# Side-chain replacements in a minibinder for a Streptomyces TetR/AcrR family regulator

The binder covered a mostly helical surface of a TetR/AcrR family transcriptional regulator from Streptomyces, where nonpolar side chains lay among small polar residues and a few charged ones. The starting design, a 92-residue minibinder, met this surface mainly through its second and third helices.

Target sequence: MVRQERSERTRRNLIRAASTVFDQTGYEGATLAAISDRAQVTKGALFFHFSAKSDLARAVQAEACVTSDAALVKLTRRETPAFETATAMAHALVGLLETDMTVRAGARLAREIRTPDDPSLHCHLNWLDALHGVLDRARSDGSLLPGVDVRAAAVLMLSMITGITSLPRLPVGPASSGPPPPPPPRHAPGPRFPRENGDLWLTRMLHLTRPALSDLPAD

Starting design: MFKEKLKKKLEKVSKKDDEKSQIIALTIILILNLKDILEFQPKKKNKDIIKYLEKNLIKKFFKKYKDPEVQKLFKKAMKNLAKLLKKAIKKK

The predicted pose of the binder on its target:
């Protein structure tokens, strides 16, 4: 009982550490040494749980799928037109990709590992299936325009989600050990680049594409 | 080649805050990621998806936004994407 609980805790700690390392370096750049060091466990303890870097990658992908699927399932329980559920799913996925290191790492791994052993571990395929299902409902409940190709709409939405989250910007993470940077001077010449927000970019992309997909009013 | 040209243009326009630059950036992001997503799907259906997006998004979507640069960029990108997917099908 206690031995099994300690072993499970170590396994979860390794998955969290691996998520951080994979998110920062990608699959090829990650080493088992960096992961064991971050988890503050020996390499022997790591090897007890995972035989190879690819086993850790699969575990990170599985956890990313569990987390993102649970968030999407919650949205399907709401009494709203199904197209609004689809846009809410897109916002939730962008939010997870910005704030959840395991979801971000799992999505990155799915793009980088060219020969996946298990397609169910590819988060973007799970998300595509979920979007397709909810957009099928949107066709049935009339919130999707007649004649819209449901699969094309799902591919379009997933492209927005993955594309927005791959824009070059600094991740928003814990504050550094020093004080936060000062705000920019108000008198600075020309406009300053605002902090990029995936939610804002997605709203703009949906605004551009929504007239081809739905009669429902935006926001 | 084409992908690298789009990435360079994305870097330039993403630094600007005007609406036209934002529309161009969003269009490039969409194009770059459509390719990646379609490569994980059955290739026969990908032609139908590309045809639908080209005809219907250009026809309905960009009519409201009368910006010929955006319409030209999207149309050219979808044709190049269809060409690349045809090559991938031949190679298996």

All structures and binding effects were computed, not measured. Each trial made one replacement in the working design, meaning the best binder so far, and was compared with it.

## 1. Tyr65 to Gln

With Tyr65 replaced by Gln, the binder was predicted to bind about as well as before. Neither side chain made a steady target contact from this loop position, which probably explained why the aromatic ring was dispensable. The working design kept Tyr65.

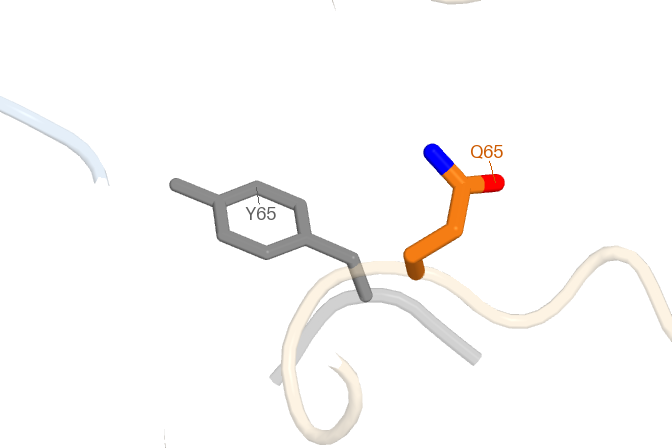
Tyr65 to Gln, with the old binder laid onto the new pose and no target residue close enough to draw; close-ups show the old side chain in gray, the new one in orange and target residues in blue. The close-ups each come from a single predicted structure, whose polar contacts are dashed; the text counts only contacts that most of the models share.

## 2. Lys45 to Met

Following replacement of Lys45 by Met, the target was expected to be bound about as well as by the working design. In helix 3, the lysine had rested against target Arg151 despite their like charges. Methionine kept that contact without the charge, and the pose shifted. Removing the possible repulsion brought no clear benefit, and Lys45 stayed.

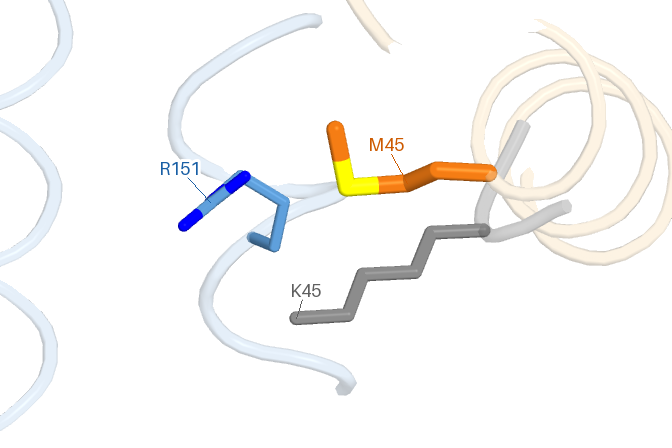
Lys45 to Met, with target Arg151.

## 3. Leu34 to Gln

The Leu34 to Gln variant performed far worse than the working design in the prediction. The helix 2 leucine had lain against target Ser159, whereas the variant could not be placed reliably on the target. That contact alone hardly explained the loss, since it had also disappeared harmlessly in trials 1 and 2. A polar amide may instead have disturbed nonpolar packing around the helix. Leu34 was retained.

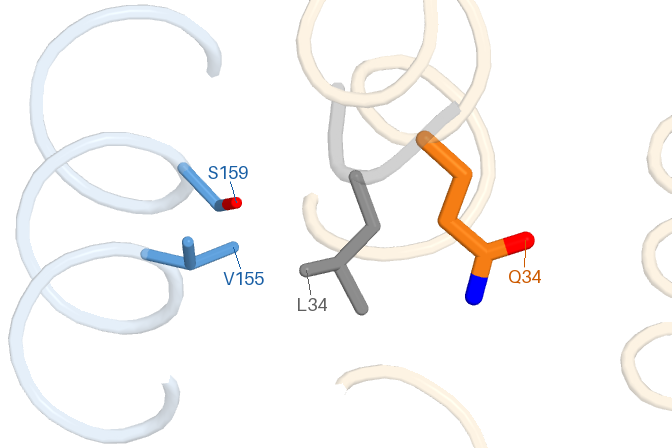
Leu34 to Gln, with target Val155 and Ser159.

## 4. Lys64 to Arg

For the Lys64 to Arg variant, predicted affinity stayed roughly level. The lysine in helix 3 had leaned on target Pro211, while arginine only grazed target His207. This peripheral position appeared to accept either long, positive side chain, and the replacement was not adopted.

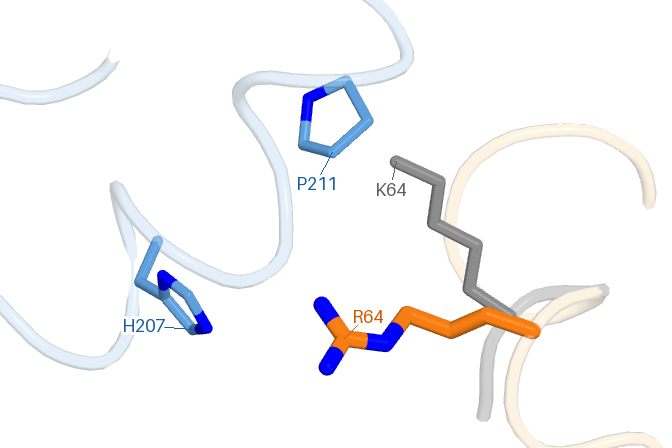
Lys64 to Arg, with target His207 and Pro211.

## 5. Lys60 to Val

Replacing Lys60 with Val gave a binder modelled to be about as tight as the working design. From helix 3, lysine had contacted target Ala212, and valine reached both Ala212 and Pro211. A small nonpolar group suited these neighbours, but the added contact gave no clear advantage. Lys60 remained.

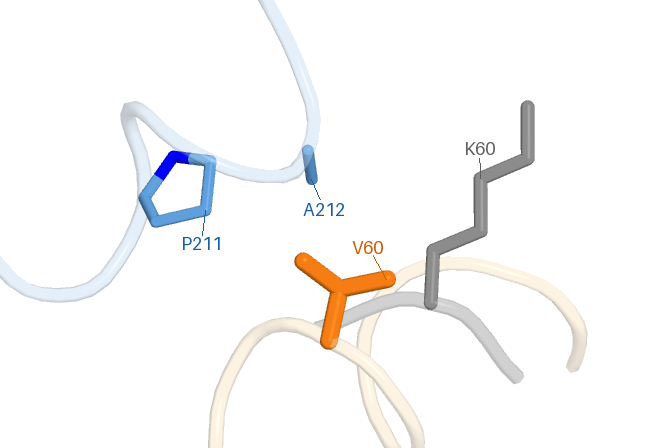
Lys60 to Val, with target Pro211 and Ala212.

## 6. Asn33 to Leu

When Asn33 was changed to Leu, computed affinity decreased. The helix 2 asparagine had sat against target Ser159 and Gly163, hydrogen-bonding to Thr162 and the Gly163 backbone. Leucine still touched Ser159 and Gly163 and reached target Leu167, but its side chain could form no hydrogen bonds, and the pose moved. Extra nonpolar contact apparently did not make up for the polar interactions, so Asn33 was kept.

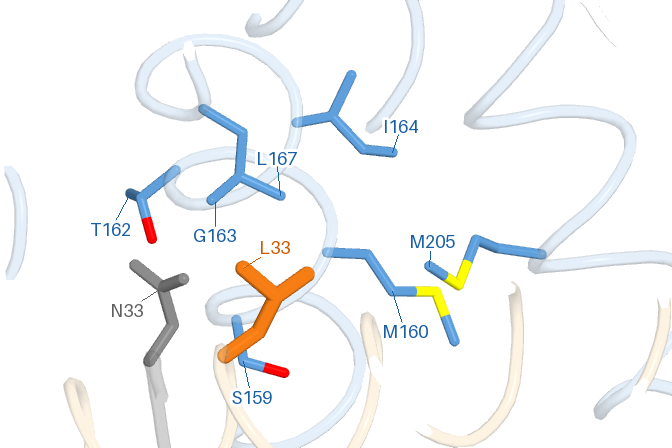
Asn33 to Leu, with target residues including Ser159, Thr162, Gly163 and Leu167.

## 7. Lys16 to Asp

As for Lys16 to Asp, predicted binding ended up much as before. Neither residue engaged the target steadily from the loop after helix 1, so the charge reversal probably had little to act on. The working design was unchanged.

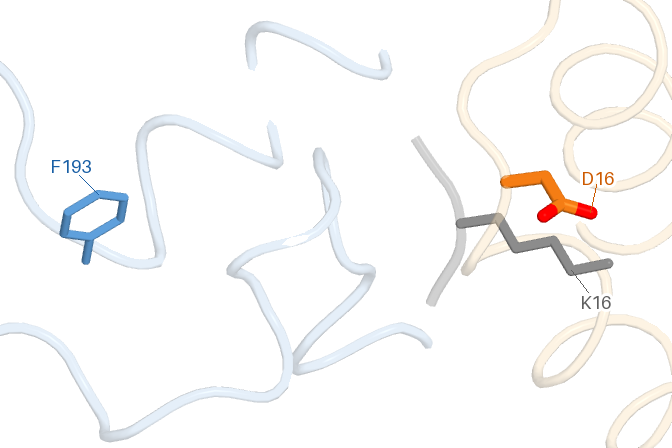
Lys16 to Asp, with target Phe193.

## 8. Gln41 to Pro

After Gln41 was replaced by Pro, the target was predicted to be held about as well as before. Glutamine, in the loop following helix 2, had only brushed target Leu125 and Leu128, and proline made no lasting contact. The loop seemed to tolerate both the rigid ring and the loss of these marginal contacts. Gln41 stayed.

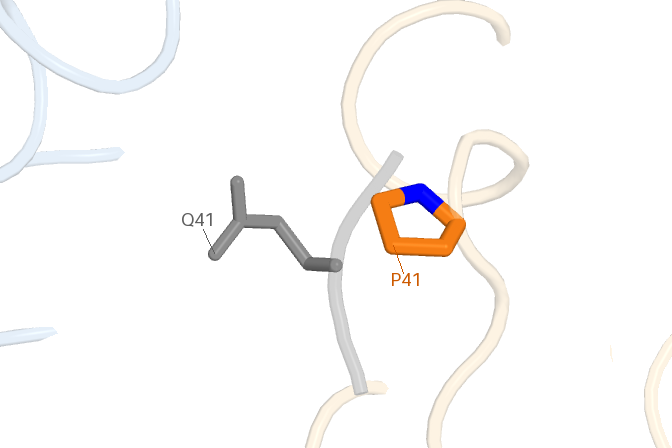
Gln41 to Pro, with the old binder laid onto the new pose and no target residue close enough to draw.

## 9. Leu30 to Asn

Against the target, the Leu30 to Asn variant was predicted to perform worse than the working design. Leucine had packed from helix 2 against target Leu156; with asparagine, no dependable pose emerged. The amide was probably ill suited to nonpolar surroundings that offered little to replace its hydrogen bonds with water. Leu30 was retained.

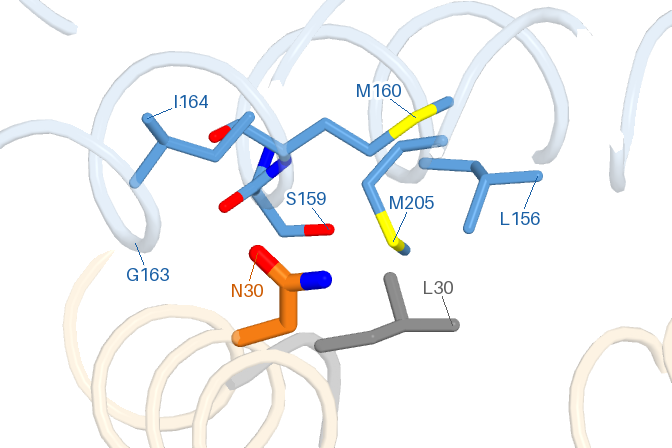
Leu30 to Asn, with target residues including Leu156, Ser159 and Met160.

## 10. Leu57 to Asn

For Leu57 to Asn, computed affinity fell relative to the working design. This leucine met target Leu156 from helix 3, whereas asparagine lost that contact and only skimmed target Ala152. Binder Leu38 also parted from target Val155. The result suggested that Leu156 was better covered by a hydrophobic partner, and Leu57 was kept.

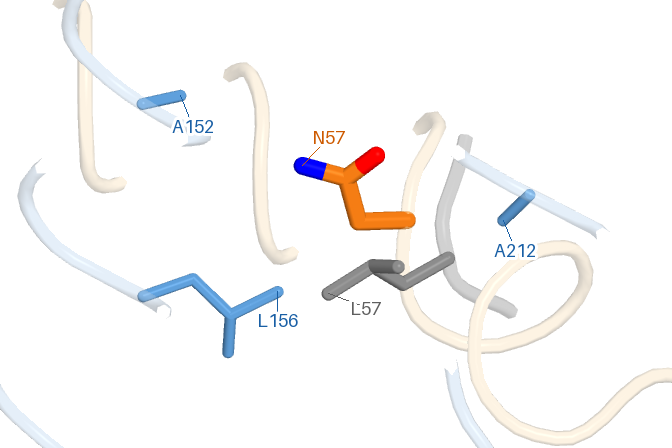
Leu57 to Asn, with target Ala152, Leu156 and Ala212.

## 11. Ile49 to Val

The Ile49 to Val replacement produced a binder expected to be about as tight as the working design. Both residues fitted against target Arg151, Ala152 and Val155 from helix 3. Although one carbon smaller, valine apparently preserved the branched, nonpolar shape that this site used. Ile49 remained.

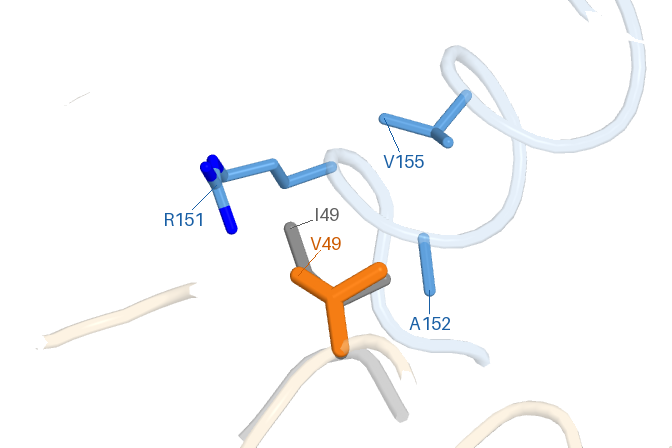
Ile49 to Val, with target Arg151, Ala152 and Val155.

## 12. Ser14 to Val

With Ser14 changed to Val, predicted affinity increased greatly. Serine in helix 1 had made only glancing contact with target Phe193, while valine settled against target Leu167 and Trp201. The pose shifted: binder Glu11 reached target Pro168, binder Gln22 reached Arg204, and binder Leu26 left Trp201 and Arg204 for Met160. Binder Ile29 lost contact with Leu167.

Valine probably anchored helix 1 on a hydrophobic patch that serine had suited poorly, though the rearrangement may also have contributed. This variant became the working design.

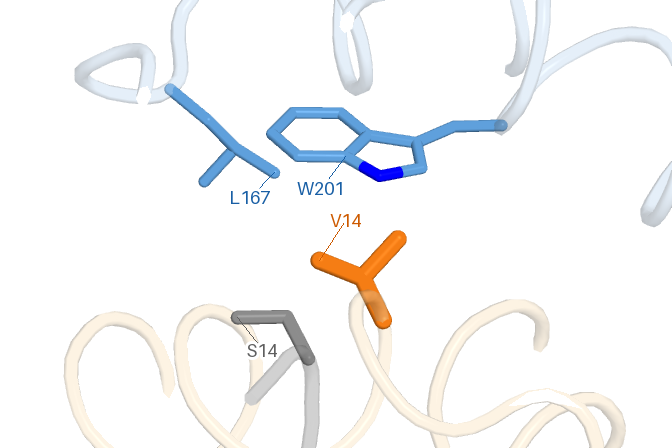
Ser14 to Val, with target Leu167 and Trp201 and the old binder laid onto the new pose.

## 13. Phe40 to Tyr

As for Phe40 to Tyr, the binder was predicted to bind better than the Val14 working design. Phenylalanine, at the end of helix 2, had rested on target His124 and Leu125. Tyrosine preserved that packing and added a hydrogen bond to His124, the likely source of the gain. Elsewhere, binder Ile29 gained target Ser159, while binder Leu26 and Leu30 loosened from target Met160 and Leu156, respectively. Tyr40 was carried forward with Val14.

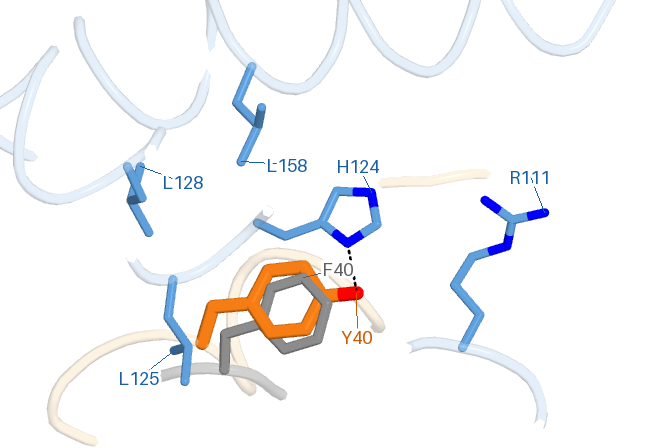
Phe40 to Tyr, with target residues including His124, Leu125 and Leu128.

## 14. Leu30 to Asp

Following replacement of Leu30 by Asp, the target was predicted to be bound far less well. By now this helix 2 leucine only lightly touched target Leu156 and Ser159, yet the variant yielded no credible pose. Together with trial 9, this suggested that the position needed nonpolar character even when direct contact was slight, and that a charge was especially costly to bury. Leu30 stayed.

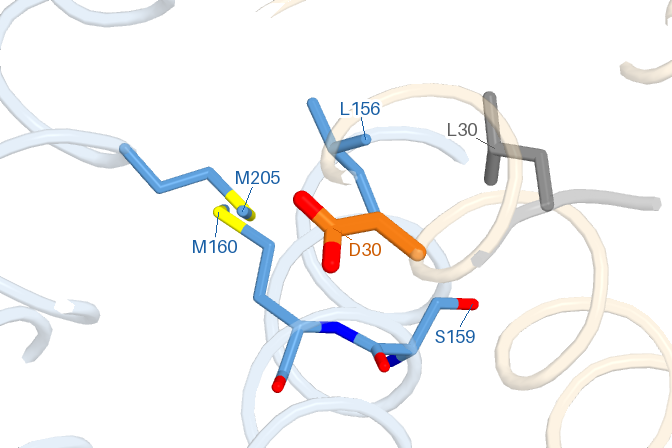
Leu30 to Asp, with the variant laid onto the earlier design's pose and target Leu156, Ser159, Met160 and Met205 drawn.

## 15. Phe61 to His

The Phe61 to His variant performed worse than the working design in the model. The helix 3 phenylalanine had only grazed target Leu208, whereas histidine packed against it and hydrogen-bonded to its backbone. These local gains did not explain the outcome. The cost may have arisen elsewhere, as binder Lys15 lost its contact with target Trp201 and its backbone hydrogen bond to Arg204. Phe61 was kept.

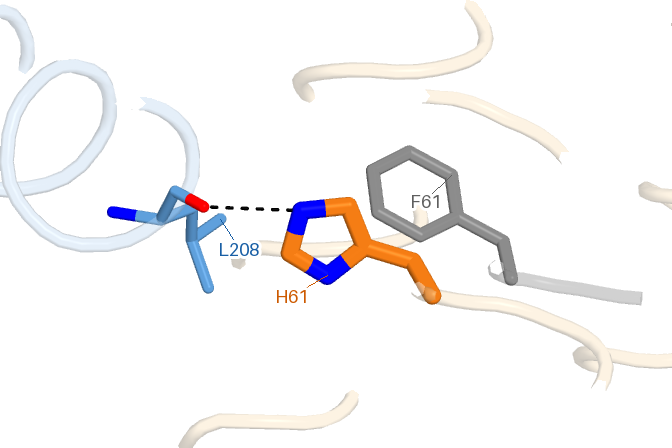
Phe61 to His, with target Leu208.

## 16. Lys45 to Asn

For the Lys45 to Asn variant, predicted affinity fell sharply. Lysine had lain along target Arg151 from helix 3, but asparagine found no steady partner. Binder Lys15 also lost its hold on target Trp201 and Arg204, and binder Asp17 left Arg204, although binder Asn33 regained its hydrogen bond to Thr162. Since methionine had been tolerated in the earlier design, side-chain length probably mattered more here than charge. Lys45 was retained.

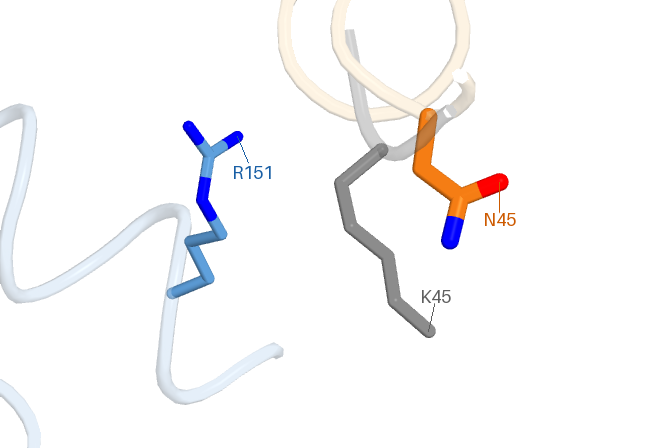
Lys45 to Asn, with target Arg151.

## 17. Asp48 to Glu

Replacing Asp48 with Glu gave a binder predicted to be looser than the working design. The helix 3 aspartate had scarcely touched target Asp149, while the longer glutamate brought its negative charge close to that residue. Repulsion was a plausible cause, though binder Lys15 again lost its interactions with target Trp201 and Arg204. Asp48 remained.

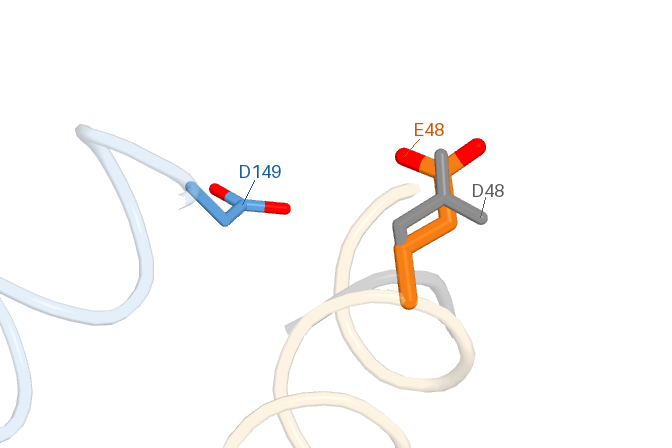
Asp48 to Glu, with target Asp149.

## Final design and target preferences

The best design overall came from trial 13 and carried Ser14 to Val and Phe40 to Tyr. It was predicted to bind far better than the starting design, with a confidently modelled interface.

Final design: MFKEKLKKKLEKVVKKDDEKSQIIALTIILILNLKDILEYQPKKKNKDIIKYLEKNLIKKFFKKYKDPEVQKLFKKAMKNLAKLLKKAIKKK

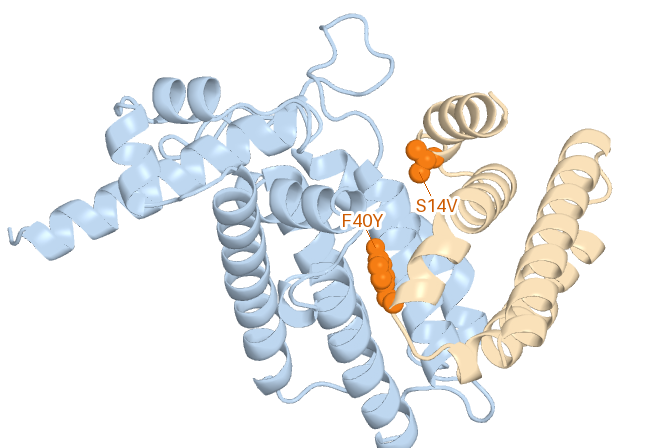
The whole final complex, with the target in pale blue, the binder in pale orange and the side chains that differ from the start as orange spheres.

The predictions favored an interface held at both ends. At one end, nonpolar binder Val14 met target Leu167 and Trp201, supported by binder Lys15 and a salt bridge from binder Asp17 to target Arg204. At the other, binder Tyr40 offered target His124 and Leu125 an aromatic ring able to hydrogen-bond.

Between them, hydrophobic binder residues covered the target helices: Leu26 on Met205 and Leu208, Ile29 and Ile37 around Ser159, Ile49 on Ala152 and Val155, and Leu53 and Leu57 on Leu156. Of these, only positions 49 and 57 were varied, and valine also served at 49. Beside target Arg151, binder position 45 appeared to need a long side chain. Asparagine was preferred to leucine at binder position 33, although its hydrogen bonds did not persist in the final model.

The predictions disfavored polar replacements for binder Leu30, Leu34 and Leu57, a short side chain at 45, histidine at 61, and a longer acidic residue near target Asp149. The replacements tried at binder positions 16, 41, 60, 64 and 65 made little difference to predicted binding.